# Reading a Nanobody Interface on Protein YchN, One Mutation at a Time

A tyrosine stands on a short loop of Protein YchN, its broad aromatic ring next to a glycine and close to two helices rich in glutamate and glutamine. Around it lie both greasy and negatively charged patches, so a binder here has to satisfy two kinds of chemistry at once. The binder is a nanobody, a single antibody domain that reaches its target mostly through three loops, CDR1, CDR2 and CDR3.

The binding effects and structures described here come from computation; none has been measured in a laboratory.

Target, Protein YchN: MQKIVIVANGAAYGSESLFNSLRLAIALREQESELDLRLFLMSDAVTAGLRGQKPAEGYNIQQMLEILTAQNVPVKLCKTCTDGRGISALPLIDGVEIGTLVELAQWTLSADKLLTF
Starting nanobody: QVQLQESGGGLVQAGGSLTLSCAVSGLLFKYYNFGWFRQAPGKEREFVAAINWDGDSTYYTDSVKGRFTISRDNAKNTVFLQMNSLKPEDTAVYYCAAGLYDSSDEERLIRGFDYWGQGTQVTVSS

Predicted structure:
């Protein structure tokens, strides 16, 4: 089973890098159901894990993350990044969890491919 | 594999009705927006109707408003287009499409659909 880690850094809605990482993640799972796909959000991307997103038009980043977590894709938000932004205690999208740099390092060492956005 | 399979097309006389169905597999249906597009011979593909993922927003091109209704059934993973008061100018191949983009802007909706069906022919005779 191939192991792919996606690390995303870009903010939700303010740029397209996070959106492109999620679009790729969804397409990967739609093409390969036996893929070990994991998603780690850092920097401004950690705000994408918050519940209650209601964009007026366009892509809904919360909905894209829900597609991934509904398929049991692990989605972790960097703890240092959420602490620094004051959001660690806010409600998260179901299936999204706070993760640590140690966990990301373990994922990186075990991955067949790591993609950074 | 994502698959969108249209059915329900055929030959119908002007003023008649048809219901198109689009059976969807290989994606989590309830999270997707769906649309119907059509293409007549010698013409560009045009937007007909769209429905967002939560079912609350529907959009129609002006020429079909009041005559066509898009709907979705999340339990059956199926999208429908009810076409009433059909006119010869409705003659086209009708395509079902799926994507994650939601917009009232027709040009933006076209860019937001990633998956397309093979199409079903609708022919409206006078």
């Amino acid at each position: 089973m191939q192991k792919i880690v996606i690390v995303a850094n870009g903010a939700a809605y303010g740029s397209e890098s996070l959106f492109n990482s999620l679009r790729l993640a969804i397409a990967l799972r739609e093409q390969e159901s036996e893929l070990d796909l994991r998603l780690f959000l850092m920097s401004d991307a950690v705000t994408a894990g918050l519940r209650g997103q209601k964009p007026a038009e366009g892509y809904n980043i919360q909905q894209m993350l829900e597609i991934l977590t509904a398929q049991n894709v692990p989605v972790k938000l960097c703890k240092t990044c959420t602490d620094g932004r004051g959001i660690s205690a806010l409600p998260l999208i179901d299936g999204v969890e706070i993760g640590t740099l140690v966990e990301l390092a373990q994922w990186t060492l075990s991955a067949d491919k790591l993609l950074t956005f | 594999q994502v698959q969108l399979q249209e059915s329900g097309g055929g030959l119908v006389q002007a003023g008649g009705s048809l219901t198109l169905s689009c059976a969807v597999s290989g994606l989590l249906f309830k999270y997707y927006n769906f649309g119907w597009f059509r293409q007549a011979p010698g013409k560009e593909r045009e937007f007909v109707a769209a429905i967002n993922w939560d079912g609350d927003s529907t959009y129609y091109t002006d020429s079909v408003k009041g005559r066509f209704t898009i709907s979705r059934d999340n339990a059956k993973n199926t999208v429908f287009l009810q076409m009433n008061s059909l006119k010869p100018e409705d003659t086209a191949v009708y395509y079902c499409a799926a994507g994650l983009y939601d917009s009232s802007d027709e040009e933006r909706l076209i860019r937001g659909f990633d998956y397309w069906g093979q199409g079903t022919q609708v022919t409206v005779s006078s």

Residues are numbered sequentially along each chain as shown. The tyrosine is target Tyr59, on a loop with Glu57, Gly58 and Asn60. The helices supply Ile26, Glu30, Gln63, Glu66, Ile67, Ala70 and Gln71. Each candidate is compared with the baseline, the best design so far, and replaces it only if it is predicted to bind better.

## 1. Leucine at 53 with serine at 115

Q: A candidate carries leucine in place of Trp53 and serine in place of Tyr115. In the baseline, Trp53 in CDR2 lies against target Gln63, while Tyr115 in CDR3 hydrogen-bonds to target Glu30 and rests on it. What does trimming both do?

A: The candidate is predicted to bind about as well as the baseline, which stays. Leu53 keeps only marginal contact with Gln63, Ser115 has no steady partner, and a salt bridge from binder Asp114 to target Arg23 disappears. The contacts don't explain why so much loss costs so little.

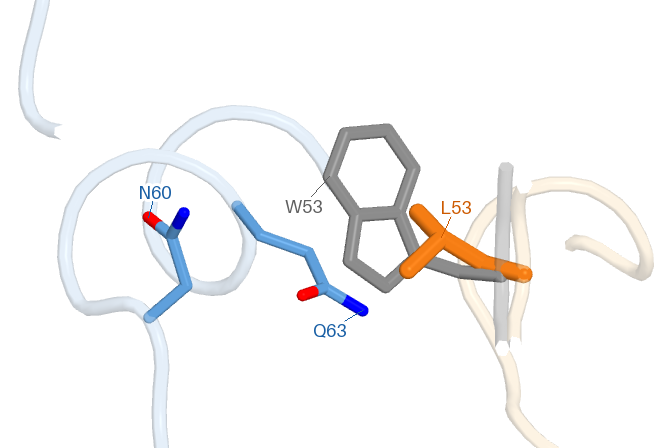
Leucine in place of Trp53, with the old side chain in gray, the new one in orange and target residues Asn60 and Gln63 in blue. Dashes in these pictures mark polar contacts in a single prediction; only those that persist from model to model count as bonds in the text.

## 2. Glutamine at 28 with leucine at 53

Q: The baseline is still the starting design. Now glutamine takes the place of Leu28, and leucine again takes the place of Trp53. Leu28, in CDR1, sits against target Ile67 and Gln71; Trp53 covers Gln63. How does the pair fare?

A: It is predicted to bind much worse, and the baseline stays. The model can't place this candidate reliably on the target, so there are no new contacts to interpret. Polar glutamine is probably a poor match for greasy Ile67, though the two mutations aren't separated here.

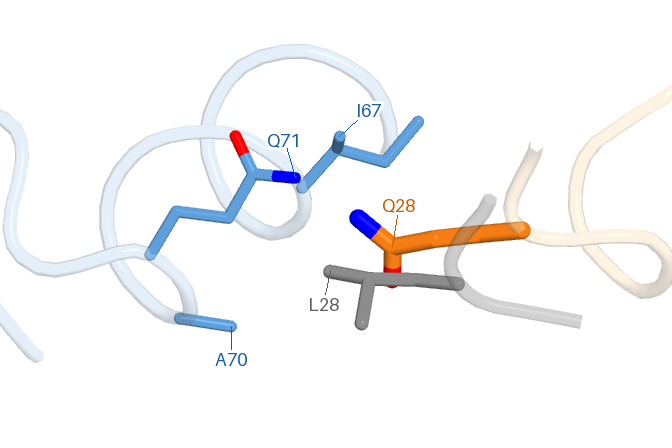
Glutamine in place of Leu28, shown with target residues Ile67, Ala70 and Gln71.

## 3. Arginine at 31

Q: Arginine replaces Tyr31 in CDR1. The tyrosine spreads over target Gln63, Glu66 and Ile67. Can a long, positively charged side chain do its job?

A: The model sees no real difference in binding, so the baseline is kept. Arg31 forms a salt bridge with Glu66, still touches Glu66 and Ile67, and its backbone hydrogen-bonds to Gln63. The new charge pairing may simply offset the loss of the aromatic ring.

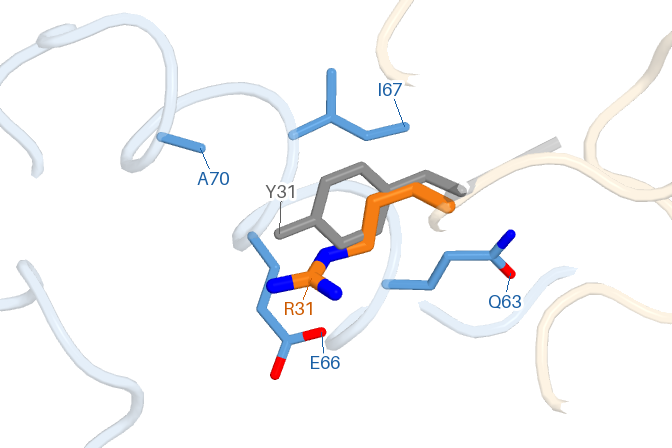
Arginine in place of Tyr31, shown with target residues Gln63, Glu66, Ile67 and Ala70.

## 4. Lysine at 115

Q: Lysine goes in place of Tyr115 in CDR3, where the tyrosine hydrogen-bonds to target Glu30 and lies against it. What happens when the partner of this glutamate carries a positive charge?

A: The candidate is predicted to bind better and becomes the new baseline. Lys115 forms a salt bridge with Glu30, and binder Tyr101 gains a hydrogen bond and closer contact with target Glu57. Leu100 loses its touch on target Met64, and the bridge from Asp114 to target Arg23 is gone. Opposite charges meeting at Glu30 are a likely source of the gain.

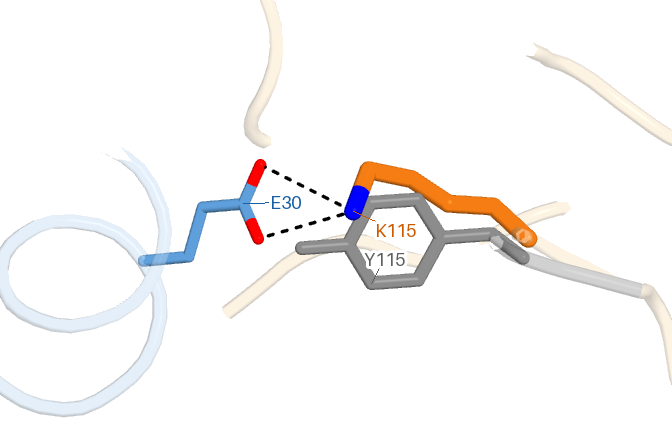
Lysine in place of Tyr115, shown with target residue Glu30.

## 5. Arginine at 31, with lysine at 115 in place

Q: Arginine in place of Tyr31 is tried on the new baseline. The tyrosine again covers target Gln63, Glu66 and Ile67. Does the changed background matter?

A: Here the candidate is less likely to bind, by the model, and the baseline stays. Arg31 still makes its salt bridge with Glu66, touches Gln63 and Ile67, and hydrogen-bonds to Gln63 through its backbone. These contacts look sound, so they don't explain the predicted loss; evidently a salt bridge alone doesn't guarantee a gain.

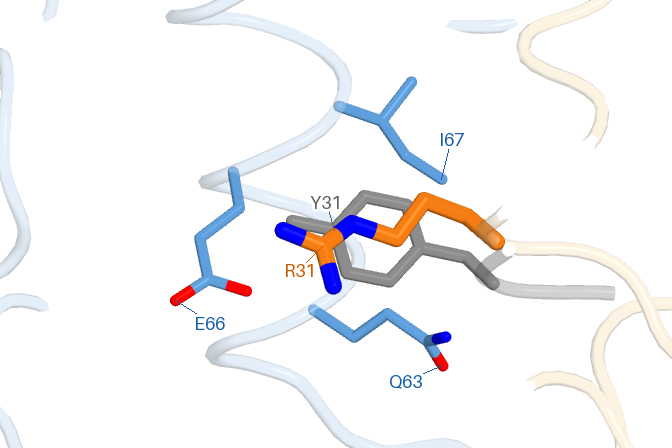
Arginine in place of Tyr31 on the lysine-115 background, shown with target residues Gln63, Glu66 and Ile67.

## 6. Asparagine at 102 with glycine at 108

Q: Two CDR3 mutations come together: asparagine in place of Asp102 and glycine in place of Arg108. Asp102 and target Gly58 share a backbone-to-backbone hydrogen bond; Arg108 holds a salt bridge with target Glu57. What comes of changing both?

A: The modelled interaction gets stronger, and the pair is carried forward. Asn102 keeps the backbone bond, and its side chain adds hydrogen bonds to the backbone of Gly58 and to Gln63. Gly108 leaves only a trace of contact with Glu57. Tyr31 trades its packing against Gln63 for a backbone hydrogen bond to it. The neutral amide of Asn102 may suit this polar spot better than a charged acid, but the pair can't say how much each mutation contributes.

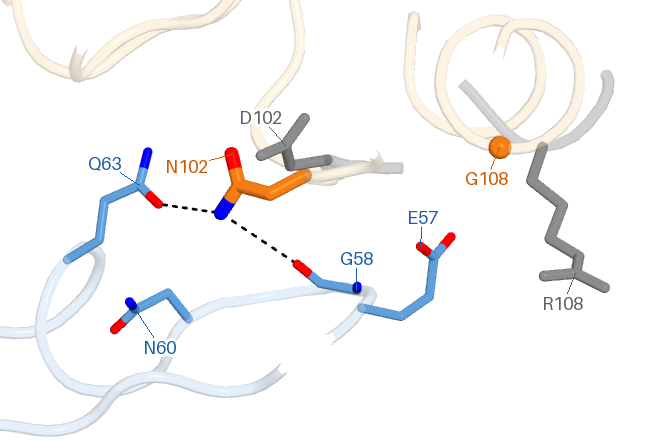
Asparagine in place of Asp102 and glycine in place of Arg108, shown with target residues Glu57, Gly58, Asn60 and Gln63.

## 7. Phenylalanine at 101

Q: Phenylalanine replaces Tyr101 in CDR3, which removes one hydroxyl group and keeps the ring. In the baseline, Tyr101 hydrogen-bonds to target Glu57 and lies against Glu57, Gly58 and Tyr59. Is the ring enough?

A: The model expects weaker binding, and the baseline stays. Phe101 still covers Gly58 and Tyr59 but loses both the hydrogen bond and the packing at Glu57, while binder Asp105 now sits near that glutamate with the same negative charge. The missing hydroxyl is the simplest explanation.

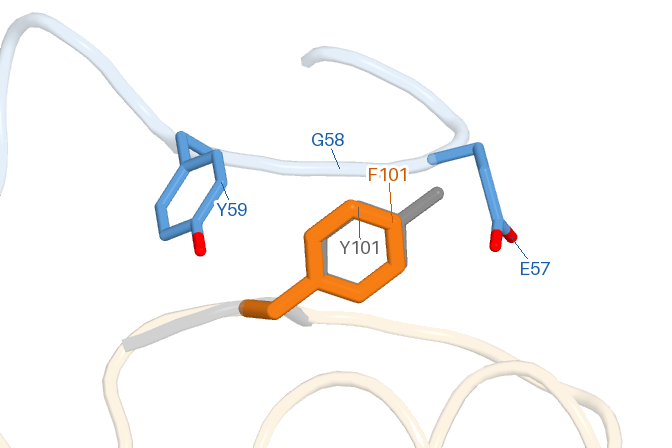
Phenylalanine in place of Tyr101, shown with target residues Glu57, Gly58 and Tyr59.

## 8. Alanine at 27 with glutamate at 32

Q: In CDR1, alanine takes the place of Leu27 and glutamate the place of Tyr32. Leu27 only grazes target Glu30, whereas Tyr32 hydrogen-bonds to it. What follows?

A: A large predicted loss follows, and the baseline stays. The candidate has no dependable placement on the target, so its contacts can't be read. Glutamate at 32 would bring a negative charge towards negative Glu30, a plausible problem, but shrinking Leu27 may matter as well.

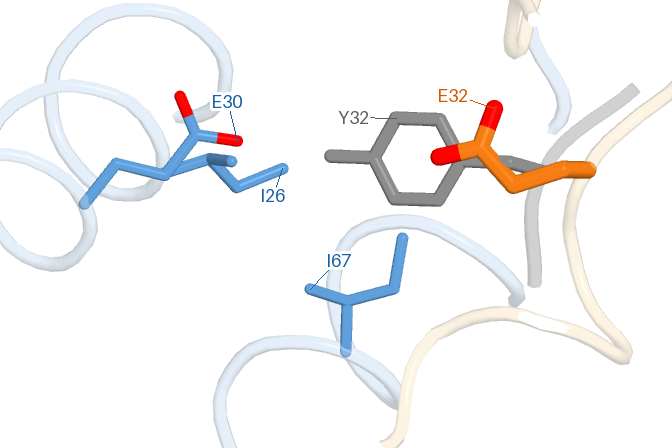
Glutamate in place of Tyr32, shown with target residues Ile26, Glu30 and Ile67.

## 9. Leucine at 101

Q: Leucine now replaces Tyr101, removing both the ring and the hydroxyl. The tyrosine still bonds to target Glu57 and lies against Glu57, Gly58 and Tyr59. How does a purely aliphatic side chain compare?

A: It is predicted to bind much worse, and the baseline stays. Leu101 touches Gly58 and Tyr59 but not Glu57. Trp53 loses its packing on Gln63, and Asn102 loses both side-chain hydrogen bonds. Tyr31 regains contact with Gln63, and the backbone of Ser104 bonds to Glu57, without rescuing the candidate. Leucine probably can't replace a side chain that is both aromatic and polar.

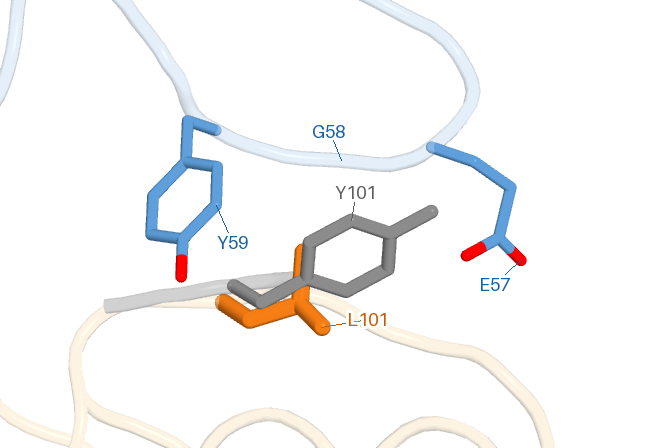
Leucine in place of Tyr101, shown with target residues Glu57, Gly58 and Tyr59.

## 10. Glutamine at 27

Q: Glutamine stands in place of Leu27, the CDR1 residue that only grazes target Glu30. Can a position with so little contact matter?

A: By the model it does: the candidate is much less likely to bind, and the baseline stays. Gln27 just reaches target Ala70. Elsewhere, Val2 loses its packing on Glu30, Tyr32 its hydrogen bond there, and Trp53 its contact with Gln63, while Gln1 settles against Glu30. Leu27 may therefore help chiefly by supporting the binder's own loop, where a greasy side chain fits better than a polar one.

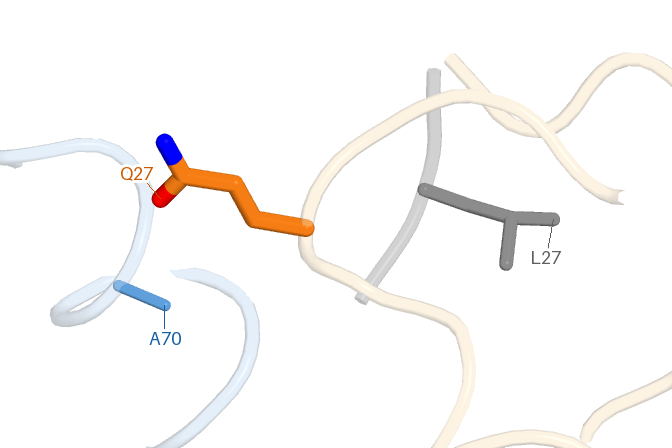
Glutamine in place of Leu27, with the old binder laid onto the new pose and target residue Ala70 shown.

## 11. Tyrosine at 28

Q: Tyrosine replaces Leu28 in CDR1, where leucine sits against target Ile67 and Gln71. What does a larger, aromatic side chain bring?

A: It brings a predicted gain, and the candidate becomes the baseline. Tyr28 covers Ile67 and Ala70. Nearby, Tyr31 packs against Gln63 and hydrogen-bonds to Glu66, giving up its backbone bond to Gln63; Asn102 loses its side-chain bond to the backbone of Gly58. A broad ring probably suits this greasy patch.

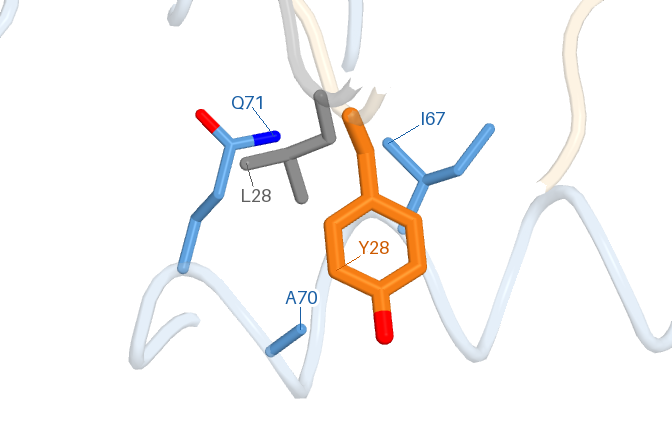
Tyrosine in place of Leu28, shown with target residues Ile67, Ala70 and Gln71.

## 12. Proline at 104

Q: Proline goes in place of Ser104 in CDR3, a residue at the very edge of contact with target Glu57. Does a more rigid residue help?

A: Predicted binding is essentially unchanged, so the baseline stays. Pro104 and its neighbour Ser103 both now rest against Glu57. The added contact evidently carries little weight in the prediction.

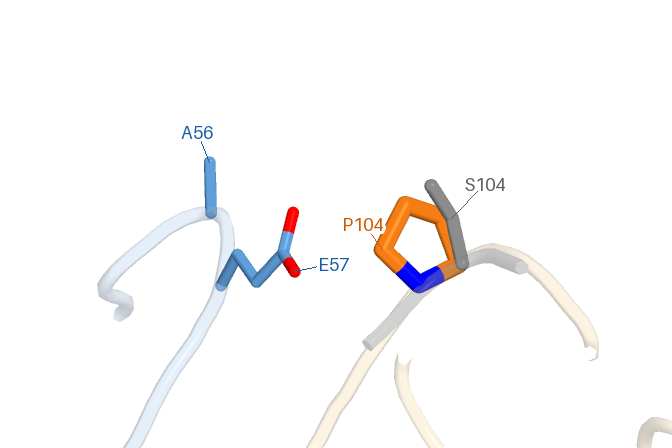
Proline in place of Ser104, shown with target residues Ala56 and Glu57.

## 13. Threonine at 53

Q: Threonine replaces Trp53 in CDR2. In the current baseline, the tryptophan makes only slight contact with target Gln63. Is it expendable?

A: The candidate is predicted to bind worse, and the baseline stays. Thr53 finds no steady partner on the target. The small side chain is probably too short to cover Gln63.

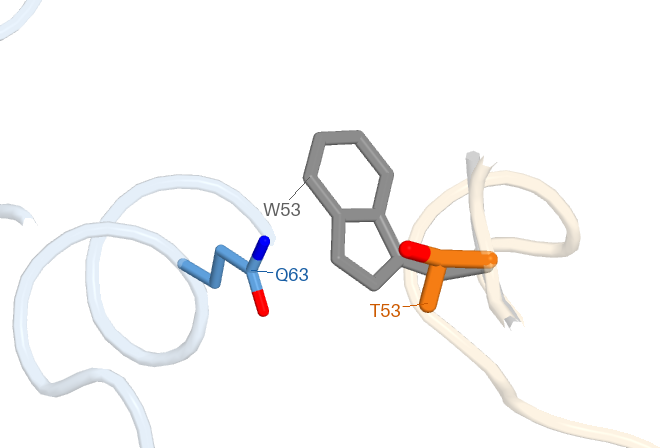
Threonine in place of Trp53, shown with target residue Gln63.

## 14. Arginine at 31, with tyrosine at 28 in place

Q: Arginine in place of Tyr31 is tested on the current baseline, where the tyrosine touches target Gln63, Glu66 and Ile67 and hydrogen-bonds to Glu66. What does the exchange do in this setting?

A: The modelled interaction gets stronger, and arginine is carried forward. Arg31 bridges to Glu66, lies against Gln63 and Ile67, and bonds to Gln63 through its backbone. Tyr28 also reaches Gln71, Trp53 hydrogen-bonds to Gln63, and Asn102 regains its bond to the backbone of Gly58. Since the same salt bridge forms on the earlier backgrounds, the benefit probably depends on these surroundings.

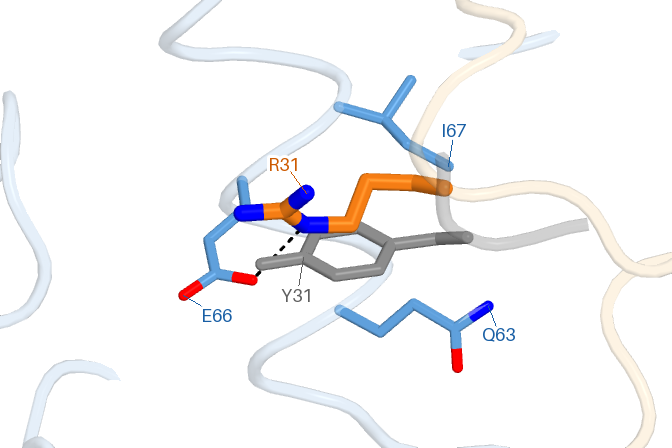
Arginine in place of Tyr31 on the tyrosine-28 background, shown with target residues Gln63, Glu66 and Ile67.

## 15. Arginine at 100

Q: Arginine takes the place of Leu100 in CDR3, which nestles against target Tyr59 and Ile67. Will a charged side chain be accepted there?

A: The model predicts much worse binding, and the baseline stays. No reliable placement emerges, so no new contacts can be described. A positive charge is likely a poor substitute for a greasy side chain between Tyr59 and Ile67.

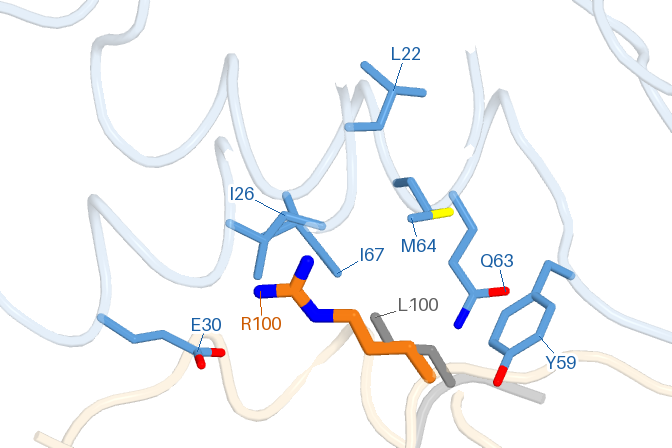
Arginine in place of Leu100, with the variant laid onto the earlier design's pose and target residues Leu22, Ile26, Glu30, Tyr59, Gln63, Met64 and Ile67 shown.

## The best design and what this target wants

The overall best is the candidate from trial 14, with Tyr28, Arg31, Asn102, Gly108 and Lys115. It is predicted to bind far better than the starting nanobody.

Final nanobody: QVQLQESGGGLVQAGGSLTLSCAVSGLYFKRYNFGWFRQAPGKEREFVAAINWDGDSTYYTDSVKGRFTISRDNAKNTVFLQMNSLKPEDTAVYYCAAGLYNSSDEEGLIRGFDKWGQGTQVTVSS

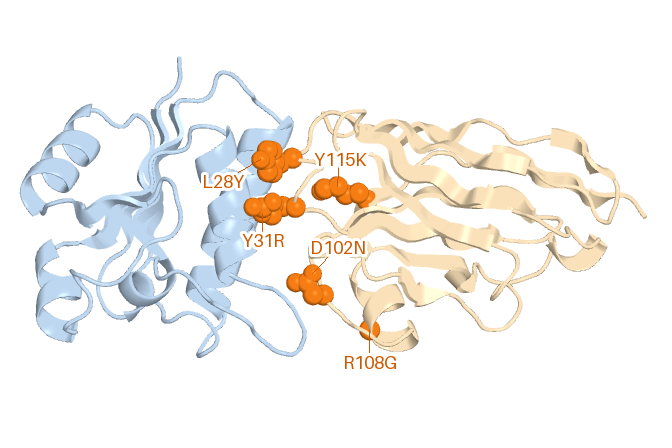
The whole final complex, with the target in pale blue, the binder in pale orange and the side chains that differ from the start as orange spheres.

The predictions favor a binder that treats this site as a greasy strip edged with acids. For the strip, they favor leucine at 100, against Tyr59 and Ile67, and a tyrosine at 28, over Ile67 and its neighbours. Arginine at 100 is best avoided, and glutamine at 28 looks risky, though it was tried only alongside a change at 53.

For the acids, lysine at 115 suits Glu30. Arginine at 31 pairs with Glu66, but its predicted value swings from neutral to harmful to helpful with the background, so it should be retested whenever its neighbours change. Position 101 wants tyrosine: losing the hydroxyl weakens the prediction, and losing the ring as well weakens it further.

Asparagine at 102 offers hydrogen bonds to Gly58 and Gln63, although its benefit is tied to glycine at 108. Tryptophan at 53 is favored over threonine, while leucine there gave mixed results in pairs. Leucine at 27 deserves protection despite its scant contact, since glutamine is predicted to be very costly. Glutamate at 32, near Glu30, is a doubtful choice, though it was tested only with alanine at 27. Position 104 appears tolerant, at least of proline.